Minibinder variants against a Knr4/Smi1-like domain-containing protein

The target was a Knr4/Smi1-like domain-containing protein from Bacteroidales.

Target sequence: MKQIIEKINKSWYSNPPCDQQIMLSVGKLFPLPDDYKEFMLWSNGGEGNIGSQYLSLWKIEDLMQLNKEYQIQKYLSEKSLVIGTDGGDNCIGFYFGEPTFIFLQPLGDLDLSENRFLSQSFTDMFINWLRIR

Starting binder: SDHVKKILRGRLPHFYNYFNNKIRKLKKRVKREGLSEEYLEREGAKLRKEVRKIIEKAFAKFRKMVPNATPEEAERIAKEYFDKLMKELEQ

The two are predicted to dock like this:
């Protein structure tokens, strides 16, 4: 994760680090991956271009309210947690399955048939968008 | 500015929830009446375009109502405006 942070630092509109107690509280409800937690301890959400893709990540304290207001768990899964958007009509989130993966979902059509695999991990999402391979 | 951006972000779920309900009704009708997948795709695309236009128009109008408002005034104006708008959409 440090290498990714160094590569995006100039293009990322960052926030101060997230509150660790709020992170722990969310972590009691969802098994947040260590790489996502590392990112949020550097920048509590934020937004910017990652290669050709736009990413908007919500602040940790807004996750539970926004997931509730969008009715994510009701319509998708109790194992789903949306963490942001692509800057458009799609949200980006974790599905905490076996394995855990990152999905892309239209916010205007909360139906699992529209759910798409995006990445195997938070870190790999950035690697793929930055084309570091 | 930043407080207006936060207000509008908080209103987005209301618009998408309304249109999620409309797309679900469309899908139920398609199944019930044996309509084609092409019909569903076409009508679904119309609904998504309609959502974007409604959101864009509503947000543009709200920004014109609060150019000099304090955060507290903007929140009050937003509640009055968007609550009324959502009632009209539900008719």

All structures and outcomes here were computed rather than measured, and real binding may differ.

Trial 1, N20M, replaced a binder asparagine that hydrogen-bonded to the target's loop backbone at Leu107, Asp109 and Leu110 and lay against Gly108 and Leu110. Predicted affinity fell sharply. No reliable binding arrangement emerged, probably because methionine is longer and lacks the amide that made those bonds.

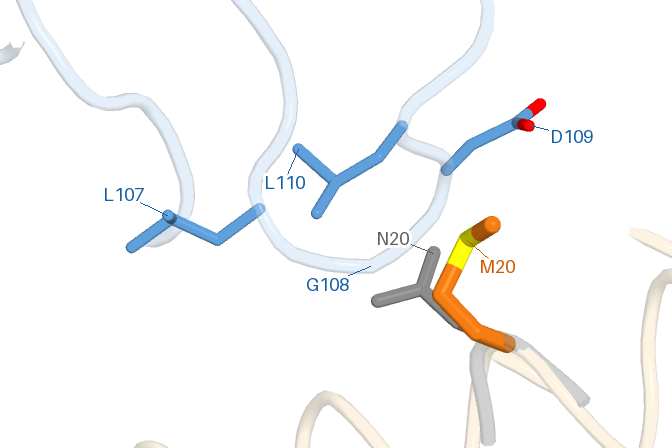
N20M beside target Leu107 to Leu110, with the old side chain gray, the new one orange and target residues blue. Throughout, dashed lines are the polar contacts of just the one model drawn; some don't hold up in repeat predictions, and the text doesn't count them.

Trial 2 made Y16K. Binder Tyr16 had rested against target Tyr70, Leu107 and Gly108 and hydrogen-bonded to Asp89. Predicted binding was greatly reduced, and the binder could not be placed with confidence. Lysine could in principle pair with Asp89, but likely could not replace the ring's broad packing surface.

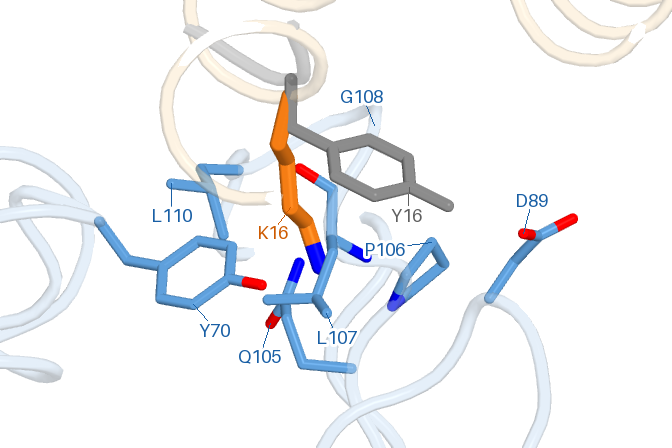
Y16K among target residues including Tyr70, Asp89, Leu107 and Gly108.

In trial 3, R24W changed an arginine that leaned on target Tyr75 and hydrogen-bonded to the Leu110 backbone. The substitution was predicted to impair binding severely. The modelled complex was uncertain, but a rigid indole may have fitted poorly where a flexible chain had lain.

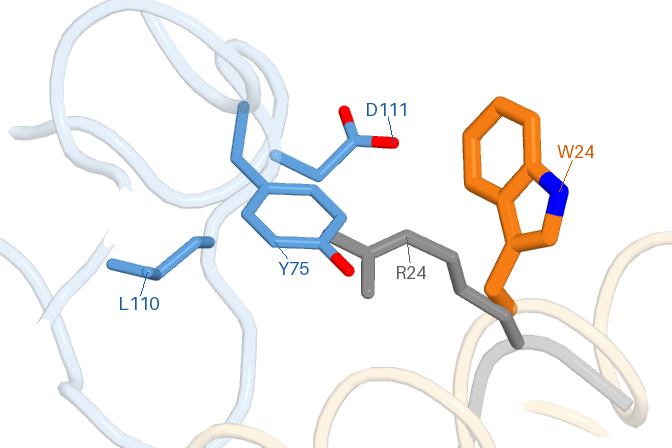
R24W near target Tyr75, Leu110 and Asp111.

Trial 4, Y16E, returned to the binder tyrosine set among target Tyr70, Asp89, Leu107 and Gly108. Predicted affinity fell steeply, leaving no dependable arrangement. Besides removing the ring, glutamate would probably put a negative charge next to that of Asp89.

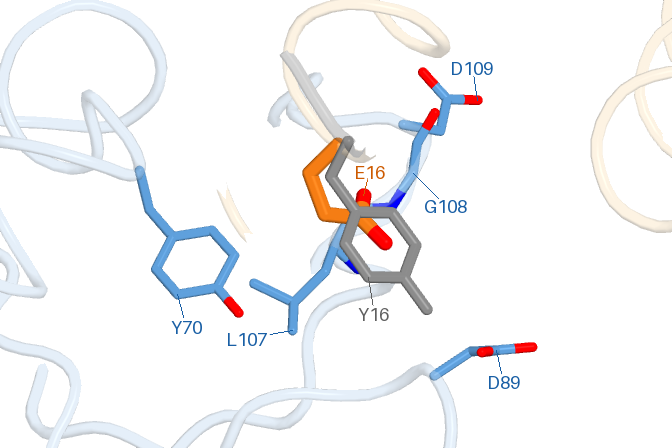
Y16E with target Tyr70, Asp89 and Leu107 to Asp109.

Trial 5 made L12R, at a leucine that only grazed target Tyr70. Predicted binding was improved, and this became the best design so far. Binder Arg12 lay against Tyr70, and binder Asn17 gained packing with target Gln71. Arginine's longer reach likely allowed fuller contact with the ring.

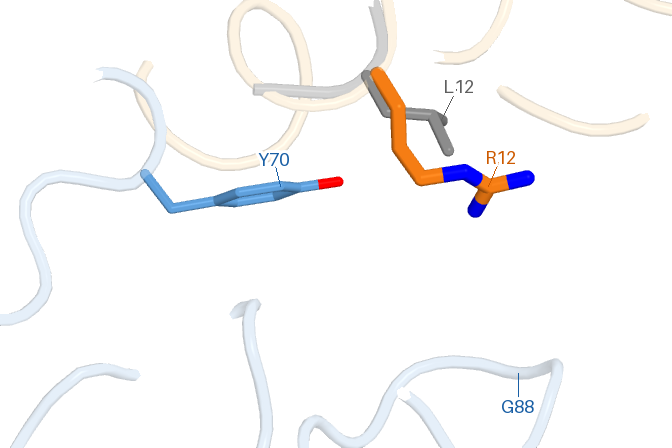
L12R beside target Tyr70 and Gly88.

In trial 6, N17L replaced an asparagine that hydrogen-bonded to the target's Glu69 backbone and both bonded to and packed against Gln71. Predicted affinity fell far below that of the best design so far. The leucine touched target Glu69 and Tyr70, but the binder shifted: its Arg9 traded target Asp62 for Glu47, and its Tyr16 left target Tyr70. The amide's hydrogen bonds may have kept the helix in register.

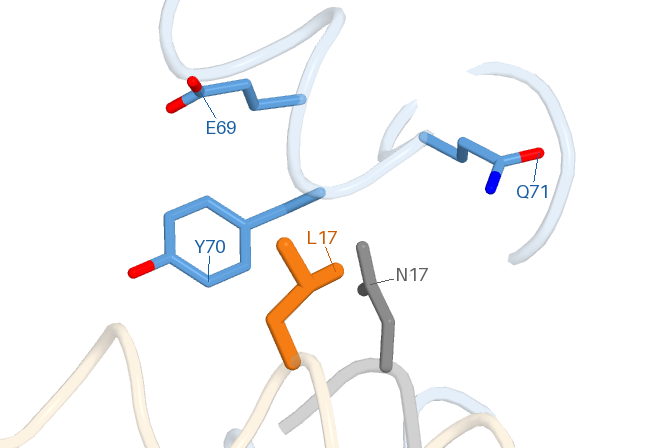
N17L with target Glu69, Tyr70 and Gln71.

Trial 7, Y16P, altered the tyrosine that bridged target Tyr70, Asp89 and the loop around Leu107. Predicted binding was much reduced, with no trustworthy placement of the binder. Proline could also distort the helix, though the lost phenol ring was the simplest explanation shared by all three replacements.

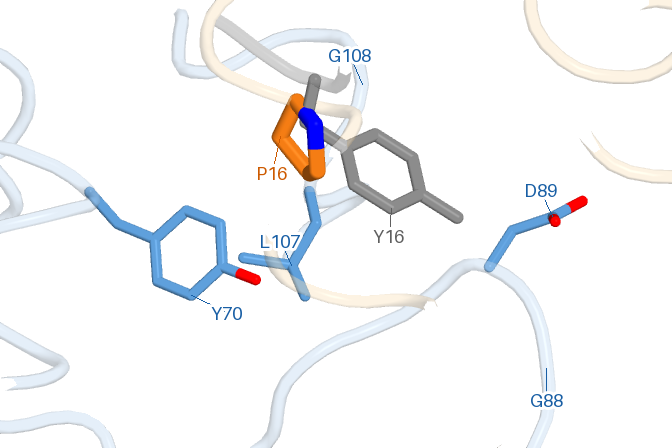
Y16P near target Tyr70, Gly88, Asp89, Leu107 and Gly108.

Trial 8 combined N17H+N20L, at the asparagines that held target Glu69 and Gln71 and the Leu107 to Leu110 loop, respectively. The pair was predicted to impair binding greatly. The binder docked differently, with its His17 against target Tyr70, Asp89 and Leu107 and bonded to the Gly88 backbone, and its Leu20 on target Gly108. Losing both amides likely released the original arrangement, though their effects could not be separated.

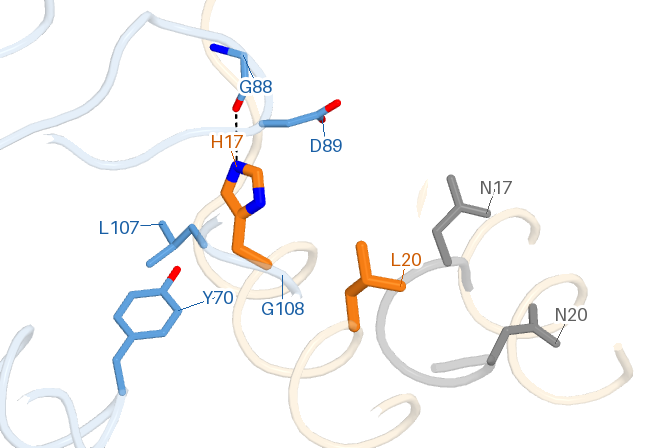
N17H+N20L with target Tyr70, Gly88, Asp89, Leu107 and Gly108.

Trial 9 made R12V+R48L. Binder Arg12 had rested on target Tyr70, while Arg48, on the binder's second helix, had brushed target Pro106 and Asp109. Predicted affinity fell sharply. The binder moved to another surface, its Val12 meeting target Pro99, Phe101 and Phe117 and its Leu48 meeting target Asn115. The added hydrophobic residues may together have favored that patch.

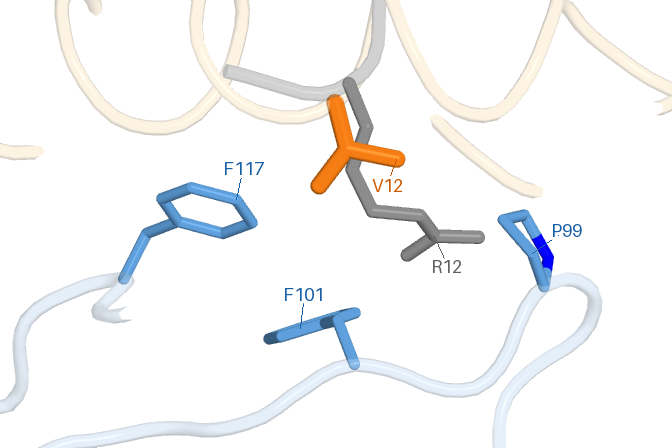
R12V with target Pro99, Phe101 and Phe117.

In trial 10, R12N changed only the arginine lying on target Tyr70. Predicted binding was reduced. The new asparagine hydrogen-bonded to Tyr70 instead of packing against it, and binder Asn17 lost its hold on target Gln71. A short polar side chain apparently could not make up for the longer one's contact.

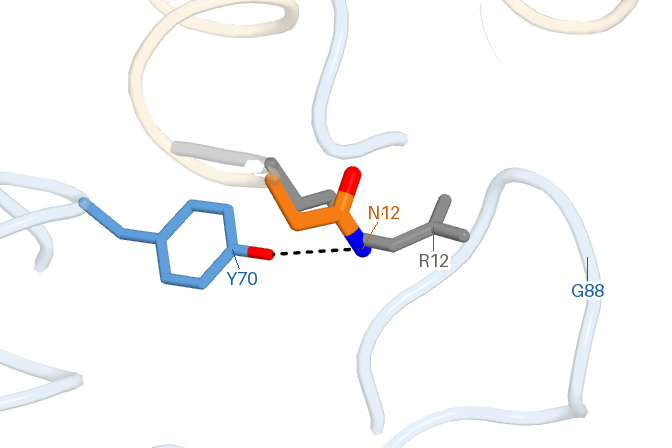
R12N beside target Tyr70 and Gly88.

Trial 11, N20Q, lengthened by one carbon the amide side chain bonded to the target's Leu107 to Leu110 loop. There was a large fall in predicted affinity. The glutamine found no stable partner and the binder shifted, losing the salt bridge from its Arg9 to target Asp62 and the packing of its Asn17 on target Gln71. The loop seemed to need the amide at a particular distance.

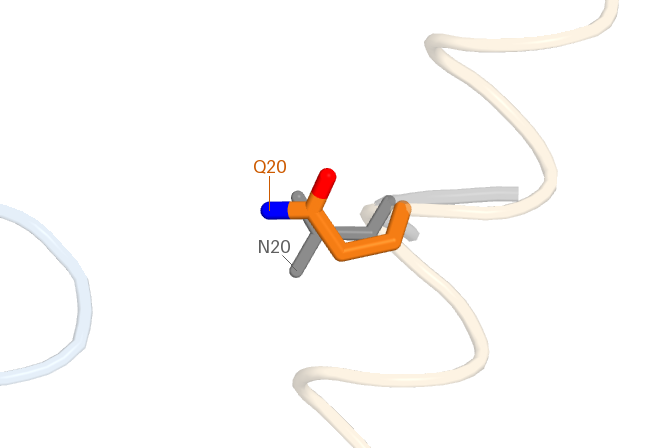
Close-up of N20Q on the binder.

Trial 12 made R48N, at the second-helix arginine that lightly touched target Pro106 and Asp109. Predicted binding was severely reduced, and no convincing complex formed. Such faint contacts did not explain so large an effect, although positive charge near this acidic surface may have mattered.

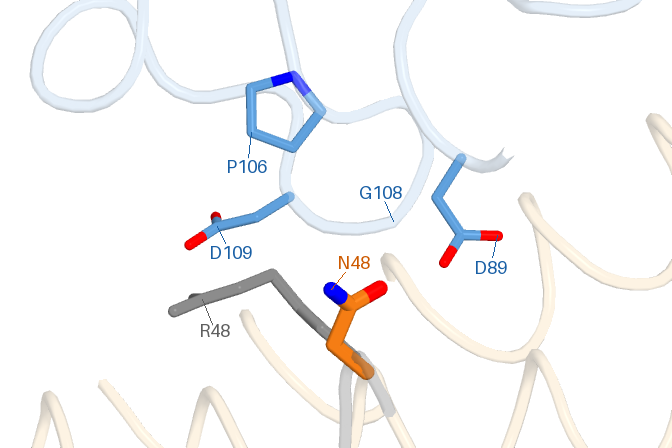
R48N near target Asp89, Pro106, Gly108 and Asp109.

In trial 13, P13V replaced a proline seated against Glu69 and Tyr70 on a target helix. Predicted binding was essentially unchanged, and the substitution was not kept. Valine made the same contacts, suggesting that either compact nonpolar residue could serve. Binder Arg9 gained packing with target Asp62, while binder Asn17 lost contact with target Gln71.

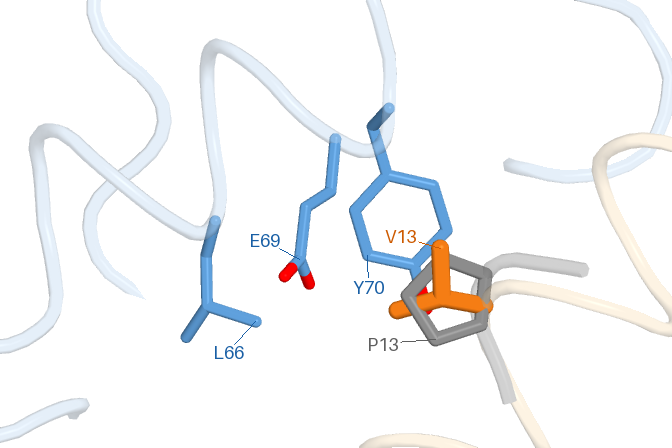
P13V with target Leu66, Glu69 and Tyr70.

Trial 14, N20T, changed the asparagine bonded to the backbone of target Leu107, Asp109 and Leu110. Predicted affinity fell. Threonine bonded to the Leu107 and Gly108 backbone and binder Arg24 to that of Leu110, but binder Asn17 let go of target Gln71. Keeping some bonds to the loop may explain why threonine cost less than methionine or glutamine.

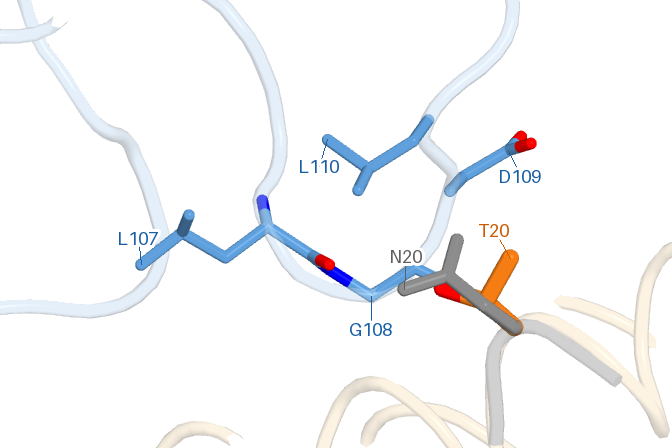
N20T beside target Leu107 to Leu110.

Trial 15 made R12I, at the arginine packed against target Tyr70. The substitution was predicted to impair binding greatly, and the binder's position became uncertain. Isoleucine is shorter, uncharged and branched near the backbone, so it may have reached the ring poorly.

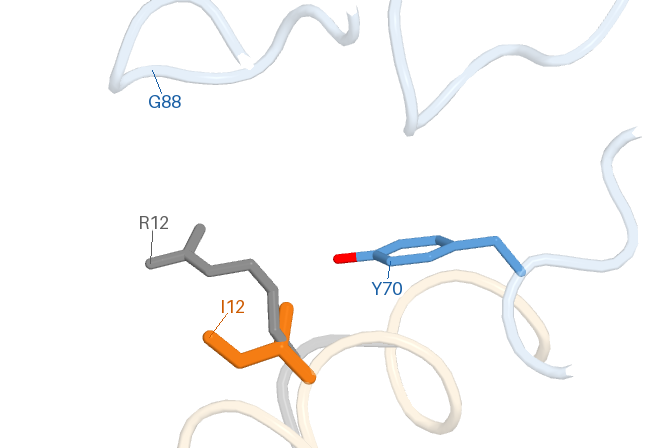
R12I near target Tyr70 and Gly88.

Trial 16 combined D2A+F19L. Binder Asp2 had no lasting contact with the target, and binder Phe19 only skimmed target Gly108. Predicted affinity rose, and both substitutions joined L12R in the best design so far. Binder Ala2 still lacked a stable partner, while binder Leu19 settled against Gly108. Binder Arg12 now bonded to the target's Gly88 backbone. Binder Asn20 gained a backbone-to-backbone bond with target Gly108 but lost its bonds to Leu107 and Asp109, and binder Tyr16 left Gly108. Leucine may have fitted the loop better, but neither substitution was tested alone.

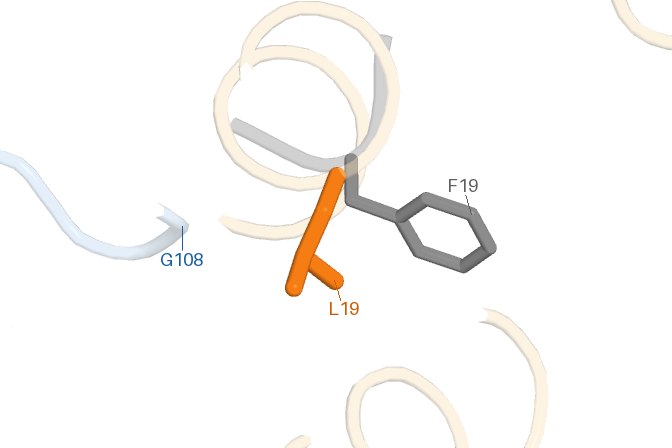
F19L beside target Gly108.

In trial 17, R12V+N17Y replaced the arginine bonded to target Gly88 and the asparagine bonded to target Glu69 and Gln71. Predicted binding was greatly reduced. Valine lay on target Tyr70 and the new tyrosine on Gln71, without the former hydrogen bonds, and the contacts of binder Tyr16 and Asn20 rearranged. Packing alone seemed a poor exchange for those bonds, though each substitution's share was unclear.

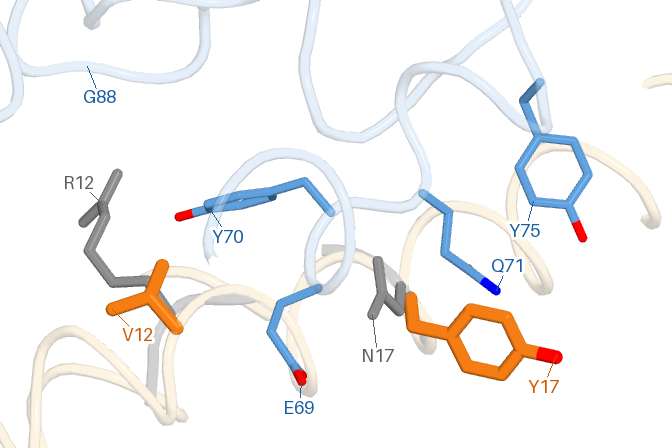
R12V+N17Y with target Glu69, Tyr70, Gln71, Tyr75 and Gly88.

Trial 18 made R9Q, at an arginine with no persistent target contact in the best design so far. The substitution was predicted to improve binding and was kept. Binder Gln9 hydrogen-bonded to target Asp62 and rested against Leu66. Binder Lys6 also formed a salt bridge with Asp62, and binder Arg12 gained a hydrogen bond to target Tyr70. The shorter, neutral side chain probably fitted this target helix better and left room for the lysine.

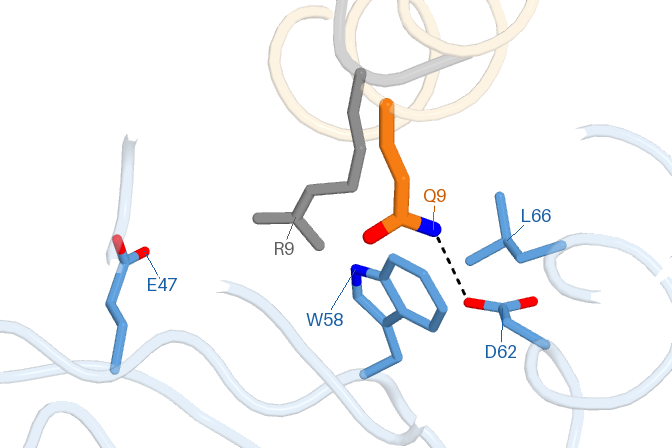
R9Q with target Glu47, Trp58, Asp62 and Leu66.

Trial 19, R24M, changed the arginine leaning on target Tyr75. Predicted affinity held about level, and arginine was retained. Methionine lay against the same ring, although binder Arg12 lost its bond to target Tyr70. Taken with the tryptophan result, this suggested that a slim, flexible chain mattered more here than charge.

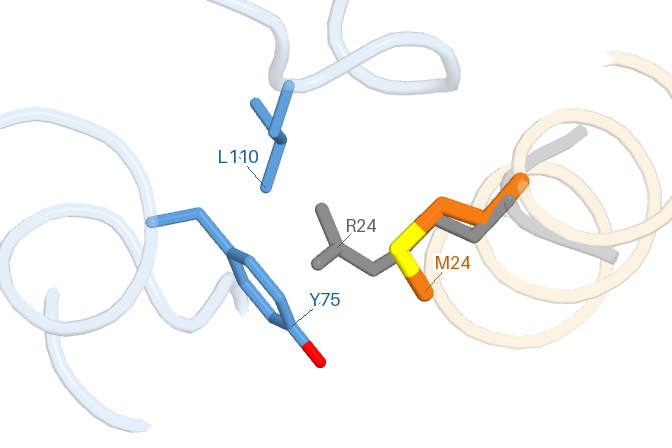
R24M near target Tyr75 and Leu110.

The best design overall came from trial 18 and carried D2A+R9Q+L12R+F19L. Its predicted binding was greatly improved over the start, and its interface was modelled with confidence.

Final binder: SAHVKKILQGRRPHFYNYLNNKIRKLKKRVKREGLSEEYLEREGAKLRKEVRKIIEKAFAKFRKMVPNATPEEAERIAKEYFDKLMKELEQ

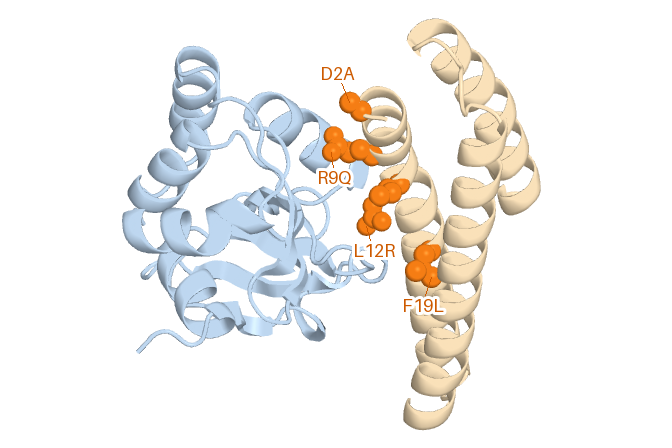
The final complex, with the target pale blue, the binder pale orange and side chains that differ from the start as orange spheres.

The predictions favored an interface built around Tyr16, Asn17 and Asn20 on the binder's first helix. Position 16 called for a tyrosine packed between target Tyr70 and Leu107 and bonded to Asp89. Positions 17 and 20 called for short amides, one bonding to target Glu69 and Gln71 and the other to the loop backbone around Leu110. Around them, the favored binder residues were a long arginine at 12, reaching target Tyr70 and Gly88, and glutamine at 9, meeting target Asp62 and Leu66. Leucine at 19, against target Gly108, was favored together with alanine at 2. Position 13 accepted proline or valine, and position 24 arginine or methionine.

The favored design also met the target's acidic residues with positive charge: binder Lys5 paired with Glu47, Lys6 with Asp62, Lys27 with Asp109 and Asp111, and Arg52 with Asp89, although these positions were never varied. The predictions weighed against removing the binder's Tyr16 ring, replacing Asn17 or Asn20 (the latter even with glutamine), putting short or beta-branched residues at 12 or tryptophan at 24, and giving up Arg48, however slight its contacts appeared.